# Designing a nanobody against an enterococcal PTS EIIA domain

The target is a PTS EIIA type-2 domain-containing protein from Enterococcus.

Target sequence: MELISKELIDLNQSCSSKQEVFEQAAAIAFQHGRITDQEKVVEGLFQREAQTSTGMIDGFAIPHTQNEAVKVPSIIILRNAADIEWETMDDSNVRFVLAILIPKQAENNLHLKILSAISRKLMDERYRKFLLAAESRTEVVDLLEGIS

Starting nanobody (numbered sequentially, not by an antibody scheme): QVQLVESGGGSVQAGGSLRLSCAASGRTSGIEAMAWFRQAPGKERENVAVIDLRSNSTYYAESVKGRFTISRDNAKNTVYLQMNSLKPEDTAVYYCAAGMILSWDDEPVLMPFYWGQGTQVTVSS

The two are predicted to dock like this:
Amino acid sequence: MELISKELIDLNQSCSSKQEVFEQAAAIAFQHGRITDQEKVVEGLFQREAQTSTGMIDGFAIPHTQNEAVKVPSIIILRNAADIEWETMDDSNVRFVLAILIPKQAENNLHLKILSAISRKLMDERYRKFLLAAESRTEVVDLLEGIS
Amino acid sequence: QVQLVESGGGSVQAGGSLRLSCAASGRTSGIEAMAWFRQAPGKERENVAVIDLRSNSTYYAESVKGRFTISRDNAKNTVYLQMNSLKPEDTAVYYCAAGMILSWDDEPVLMPFYWGQGTQVTVSS
């Protein structure tokens, strides 16, 4: 199973809160056989978020959890129709979410490798603009090529 | 927007010391970490030290452990890099950076959204 795939991408979400974003990300992951327990994944995302906010700049957030309920490393991608209130580096509200789900028994430093690769892509303003403007899930997969 | 201004660079003999400063100004309330990077001629820019502004936890590259110390002024958004026992291989442009930290395991995953202009450090043998 691939880290990033079209089945894990929804570019037309209508979540109204961080809670709903986490619930939707877990529901998608569960529907596609990536996790065994939606509540544990949502709890893990909030536990990580409570340490420091994962809200970035320009409307992006990268919530993440290394979690016992995750079977397969997965990035769930949600683009929301409306702004979501989220503590961010630039006081922007969030529109684009990459939820990164990592098994607890993954190889050493897998979460660091994935987070590092995502961060390098998202540091490039051009990629952020392309992701926000993407018209298809295939386009999103292509933009994030090479992360796995 | 955040602006970062480095100071304290210069030339020094091997075995000497320098202290770099980085002052952050502008919208600084969302900054989680500040860091020092360096870039020697012909080499890639590399992280040297990171400080978490909320916990004061620090991280150092292996090549500088025991010689360099990152610290901050709690009353101001200023960080310092104390560089002792300098070697010719420490010669580089040193950059201050600021941003967010994604992971606190063995090694932080830093997203340095804001950068200073850099300050030259030259260590002669």

All structures and binding effects here are predictions from computer-modelled interfaces, not measurements.

## 1. M100→I

The binder's M100, in CDR3, rests on target loop residues T54, G55 and M56. Is M100→I predicted to compromise binding?

Result: Yes, predicted binding is weaker. Isoleucine touches target I62 instead, and binder D105 loses its hydrogen bond to target H111. A branched side chain may fit this loop less easily than flexible methionine.

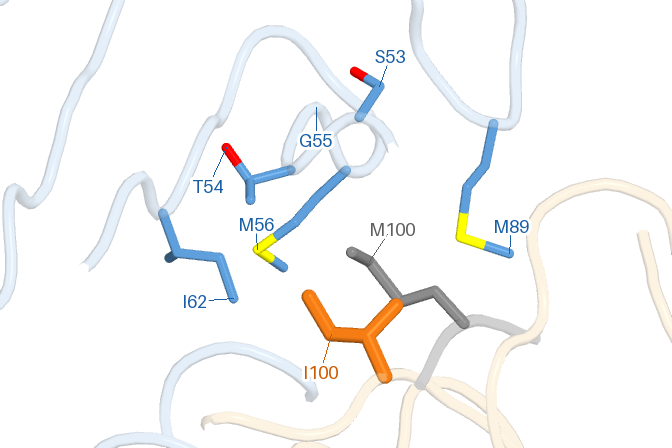
M100→I near target T54, M56 and I62, with the old side chain gray, the new one orange and target residues blue. Throughout, dashed lines are the polar contacts of just the one model drawn; the text goes by what most predictions agree on, which may be fewer bonds.

## 2. M111→Q

Binder M111, in CDR3, lies against target M56, S119 and M123. Does M111→Q strengthen predicted binding?

Result: No, it gets far weaker, and the model cannot place the candidate reliably. Glutamine is similar in length, but its polar amide probably suits the target's methionines poorly.

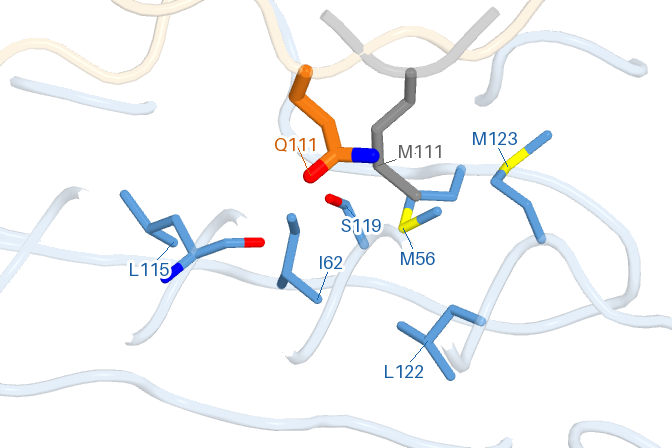
M111→Q with target M56, S119 and M123.

## 3. M100→H

Binder M100 contacts target T54, G55 and M56. Would swapping the parent sequence for the M100→H candidate improve predicted binding?

Result: No, it is a large setback. No dependable binding arrangement emerges, so the cause is uncertain, though a rigid, polar ring may be hard to accommodate here.

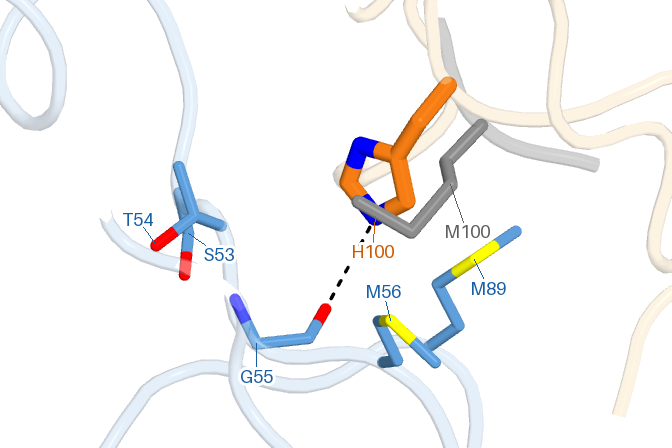
M100→H with target T54, G55 and M56.

## 4. I31→D

Binder I31, in CDR1, only grazes target M89. Relative to the parent sequence, would I31→D be expected to raise or lower binding?

Result: Neither; binding is likely unchanged, and the mutation is not kept. Aspartate also just brushes M89. Binder T28 gains contact with M89, while binder R27 loses its salt bridge to target D91. Position 31 seems too peripheral to matter much.

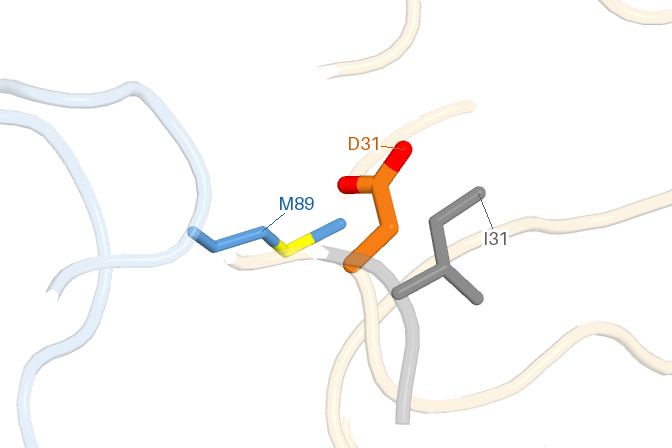
I31→D beside target M89.

## 5. L102→Q

Binder L102, in CDR3, sits against target I62 and L115. What does L102→Q do to predicted binding?

Result: It weakens it. Glutamine hydrogen-bonds to target R48 and H64 and still touches L115, but leaves I62. The polar bonds apparently do not repay the loss of leucine's nonpolar fit.

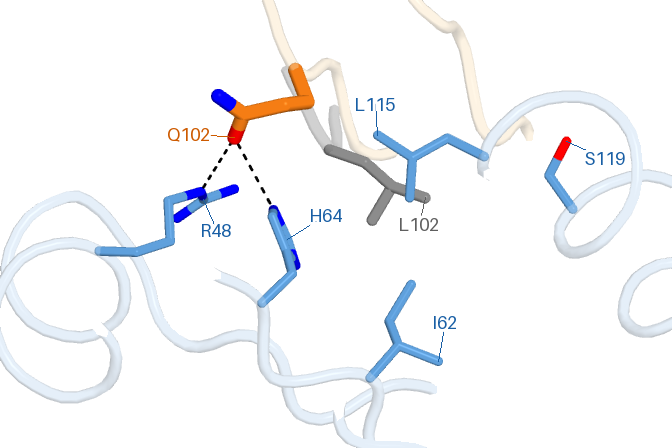
L102→Q with target R48, I62, H64 and L115.

## 6. S103→E

Binder S103, in CDR3, makes only glancing contact with target R48, H111 and L115. Is S103→E predicted to compromise binding?

Result: No, it strengthens predicted binding, and this candidate becomes the parent sequence. Glutamate forms a salt bridge with target R48, hydrogen-bonds to H64 and lies against H64, L112 and L115. Its length and negative charge probably let it engage residues that serine can hardly reach.

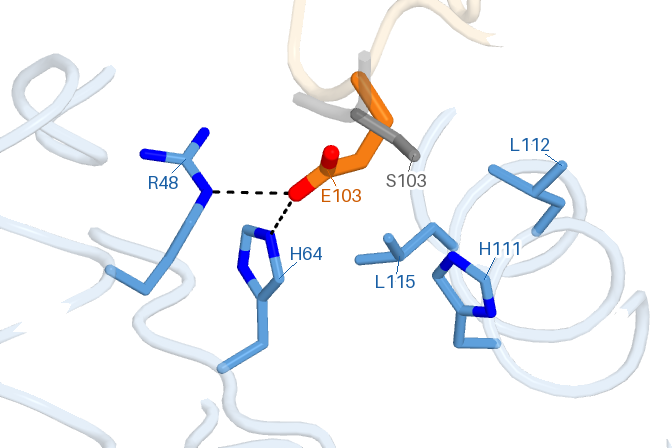
S103→E with target R48, H64, L112 and L115.

## 7. L102→I

Binder L102 now touches target I62, and its backbone hydrogen-bonds to target R48. Does L102→I strengthen predicted binding?

Result: No, it gets much weaker. Isoleucine contacts target I62 and H64, but the nanobody shifts, and R48 pairs with binder E32 instead of E103. Both side chains are nonpolar, so shape is the likely problem: isoleucine branches closer to the backbone.

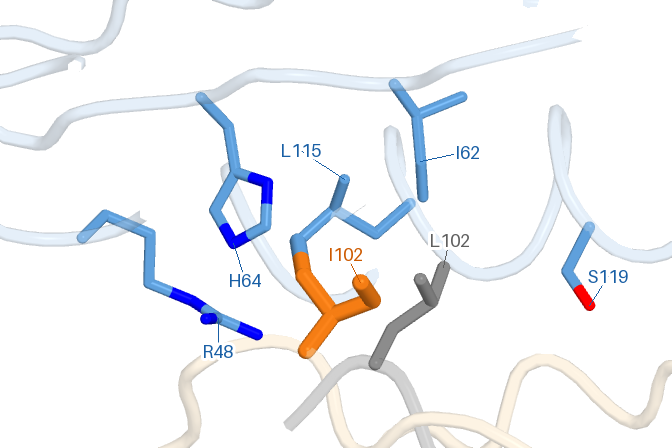
L102→I with target R48, I62 and H64.

## 8. G99→S

Binder G99, in CDR3, is at the edge of contact with target M89. Would replacing the parent sequence with the G99→S candidate improve predicted binding?

Result: No, it is a lateral change and is not kept. Serine hardly meets M89 either. Binder W104 gains contact with target H64, T65 and Q66, while binder L102 and E103 lose their bonds to R48, and E103 its bond to H64. These changes may offset each other.

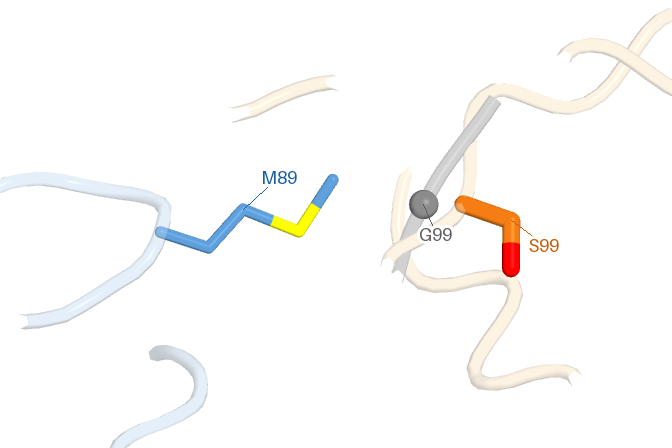
G99→S beside target M89.

## 9. M100→L

In the parent sequence, binder M100 leans on target T54, M56 and M89. Would M100→L be expected to raise or lower binding?

Result: Lower it sharply, most likely. Leucine only skims target S53 and T54. Binder L102 and E103 lose their bonds to target R48, which pairs with binder E32. As with isoleucine, branched bulk seems to fit poorly here.

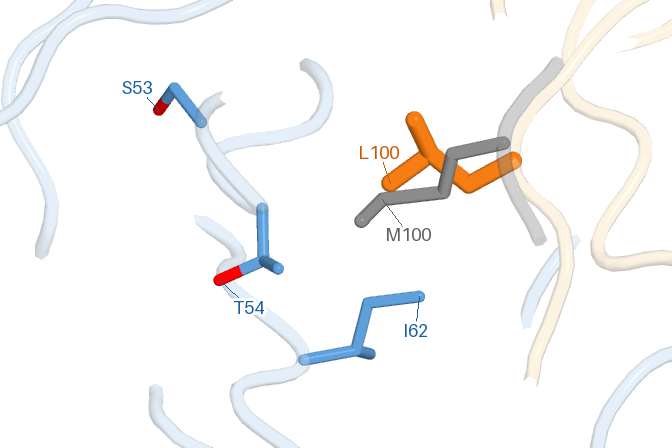
M100→L near target S53 and T54, with the old binder laid onto the new pose.

## 10. M100→A

Binder M100 touches target T54, M56 and M89. What does M100→A do to predicted binding?

Result: It strengthens it, and M100→A joins S103→E in the parent sequence. Alanine still touches target M56, and binder L102 gains contact with M56 and L115. Binder E103 gives up its salt bridge and its bond to target H64 for a backbone hydrogen bond to R48. A small residue probably lets CDR3 settle in a way that methionine only partly allows and isoleucine, leucine and histidine hinder.

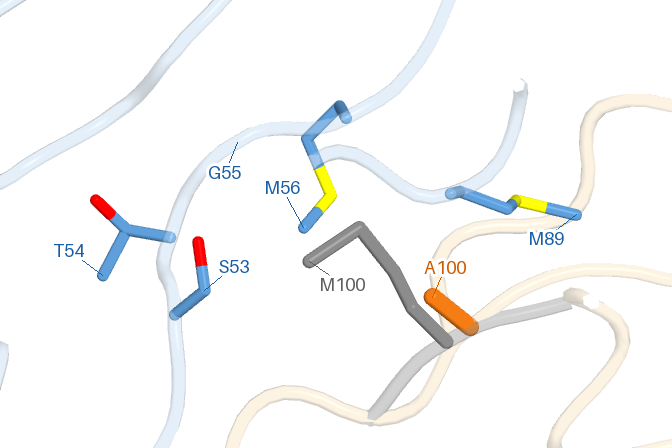
M100→A with target T54, M56 and M89.

## 11. P112→T

Binder P112, in CDR3, rests on M123 in a target helix. Is P112→T predicted to compromise binding?

Result: Yes, severely. Threonine scarcely reaches M123. Binder W115 also loses its packing against M123, and binder L110 its backbone hydrogen bond to target S119. Proline's ring may hold this stretch in shape against the helix.

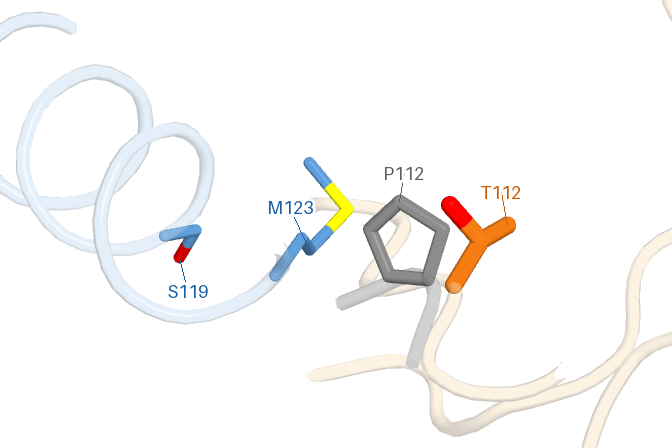
P112→T with target S119 and M123.

## 12. F113→W

Binder F113, in CDR3, nestles among target M56, I57, M89 and L122. Does F113→W strengthen predicted binding?

Result: No, it gets far weaker, with no trustworthy pose to inspect. Tryptophan may simply be too large for this nonpolar site.

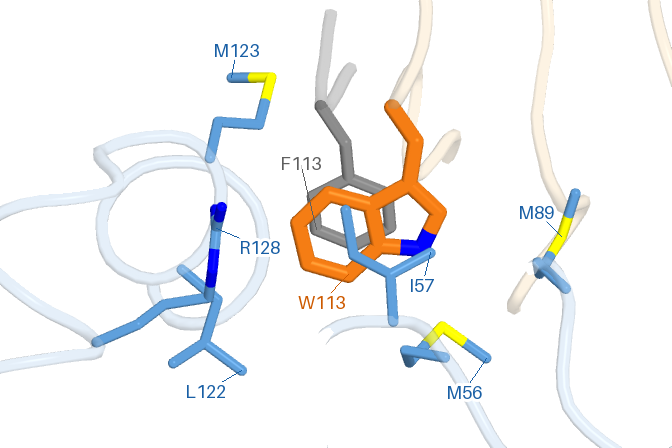
F113→W with target M56, I57, M89 and L122.

## 13. Y114→L

Binder Y114, in CDR3, lies on target I57 and M89. Would exchanging the parent sequence for the Y114→L candidate improve predicted binding?

Result: No, it is a major setback, and the candidate's placement is uncertain. Tyrosine's flat ring may cover these residues, or support CDR3, in a way leucine cannot.

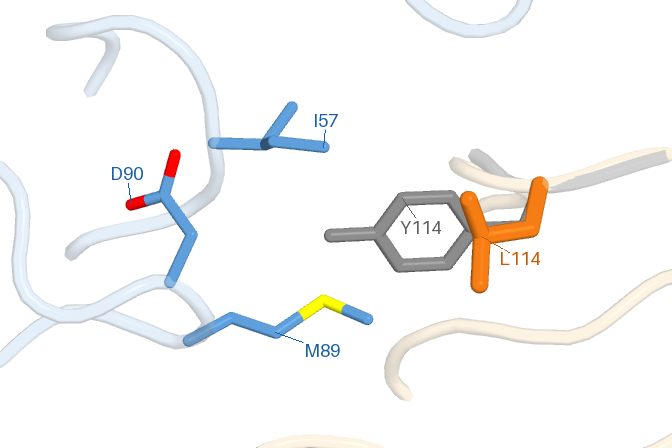
Y114→L near target I57 and M89, with the variant laid onto the earlier design's pose.

## 14. F113→L

Binder F113 contacts target M56, I57, M89 and L122. Relative to the parent sequence, would F113→L be expected to raise or lower binding?

Result: Lower it greatly, most likely. Leucine keeps I57 and M89 but misses M56 and L122, and binder W104 leaves target H64 and T65. Binder E103 regains its salt bridge to target R48 without rescuing the candidate. With both a larger and a smaller residue faring badly, the site seems sized for phenylalanine.

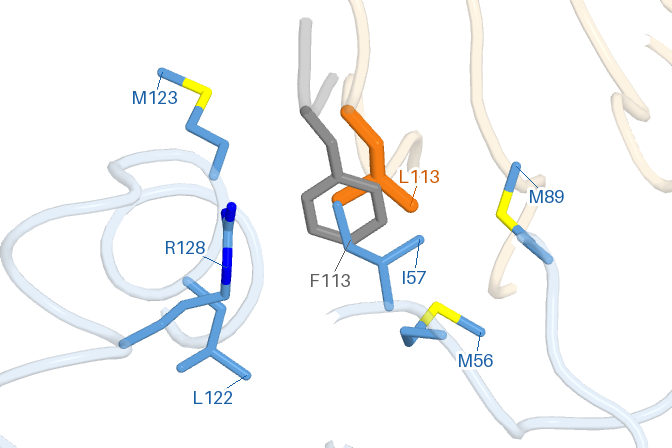
F113→L with target M56, I57, M89 and L122.

## 15. E103→D

Binder E103 hydrogen-bonds through its backbone to target R48. What does E103→D do to predicted binding?

Result: It weakens it greatly. Aspartate hydrogen-bonds to target H111 and touches L115, while binder W104 loses contact with target H64, T65 and I100. Charge alone is evidently not enough. Since serine also trails glutamate, length may matter, perhaps by influencing how W104 sits.

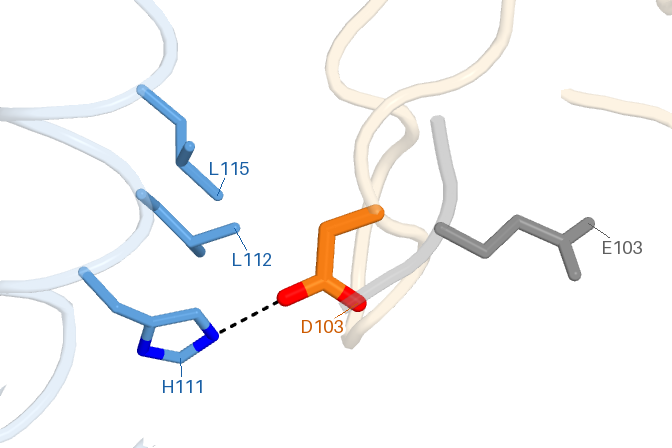
E103→D with target H111, L112 and L115.

## 16. G30→K

Binder G30, in CDR1, only brushes target M89. Is G30→K predicted to compromise binding?

Result: No, it strengthens predicted binding and is added to the parent sequence. Lysine lies along target M89, hydrogen-bonds to the backbone of T88 and forms a salt bridge with D91. Binder R45 also gains a backbone hydrogen bond to target R120. A long carbon chain with a positive tip plausibly suits a loop that offers both methionine and aspartate.

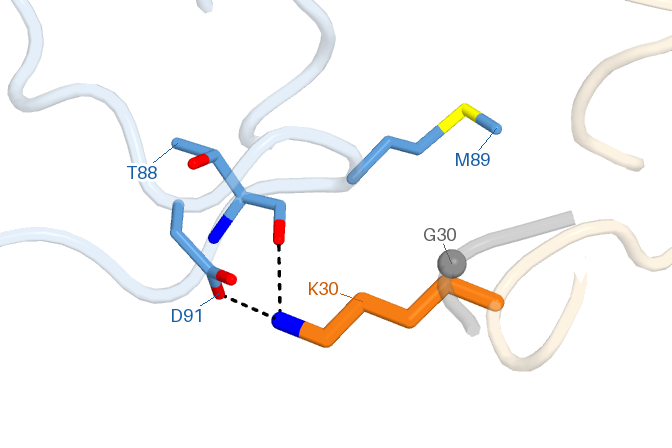
G30→K with target T88, M89 and D91.

## 17. P112→E

Binder P112 sits against target M123. Does P112→E strengthen predicted binding?

Result: No, it gets much weaker. Glutamate still touches M123, but binder F113 loses target L122, and framework residues E44 and R45 lose their bonds to target R120. Together with the threonine result, this suggests that proline's backbone constraint matters beyond its contact with M123.

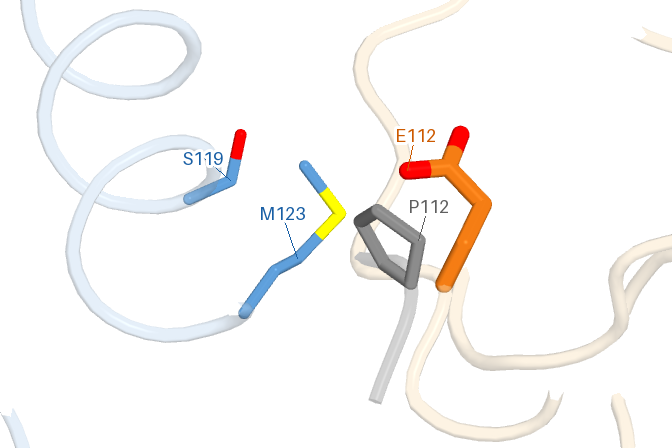
P112→E with target S119 and M123.

## The resulting design

The best design carries G30→K + M100→A + S103→E. It is predicted to bind far better than the starting nanobody, and its interface is modelled with confidence.

Final sequence: QVQLVESGGGSVQAGGSLRLSCAASGRTSKIEAMAWFRQAPGKERENVAVIDLRSNSTYYAESVKGRFTISRDNAKNTVYLQMNSLKPEDTAVYYCAAGAILEWDDEPVLMPFYWGQGTQVTVSS

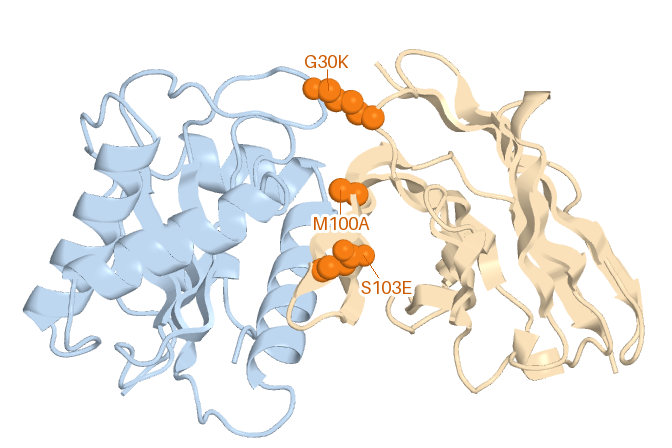
The final complex, with the target pale blue, the binder pale orange and the side chains that differ from the start as orange spheres.

## What this target wants from a binder

The predictions favor a closely fitted, mostly nonpolar CDR3. Binder L102 and M111 cover target M56 and I62, F113 sits among target M56, I57, M89 and L122, and Y114 rests on M89. Proline is favored at binder position 112, against target M123.

They also favor small alanine at binder position 100, glutamate at 103 and lysine at 30, which joins binder R27 in pairing with target D91. Binder W104 spans target H64, T65, Q66 and their neighbors, and binder E44 pairs with target R120, though neither is tested by mutation. The single mutations tried at positions 31 and 99 make little predicted difference.

The predictions argue against branched or ring-bearing side chains at binder position 100, glutamine at 102 or 111, and replacing P112. Even conservative-looking swaps such as L102→I, E103→D and F113→W carry large predicted costs. Overall fit appears to count for more than any one polar bond, since the best design lacks the E103 salt bridge to target R48.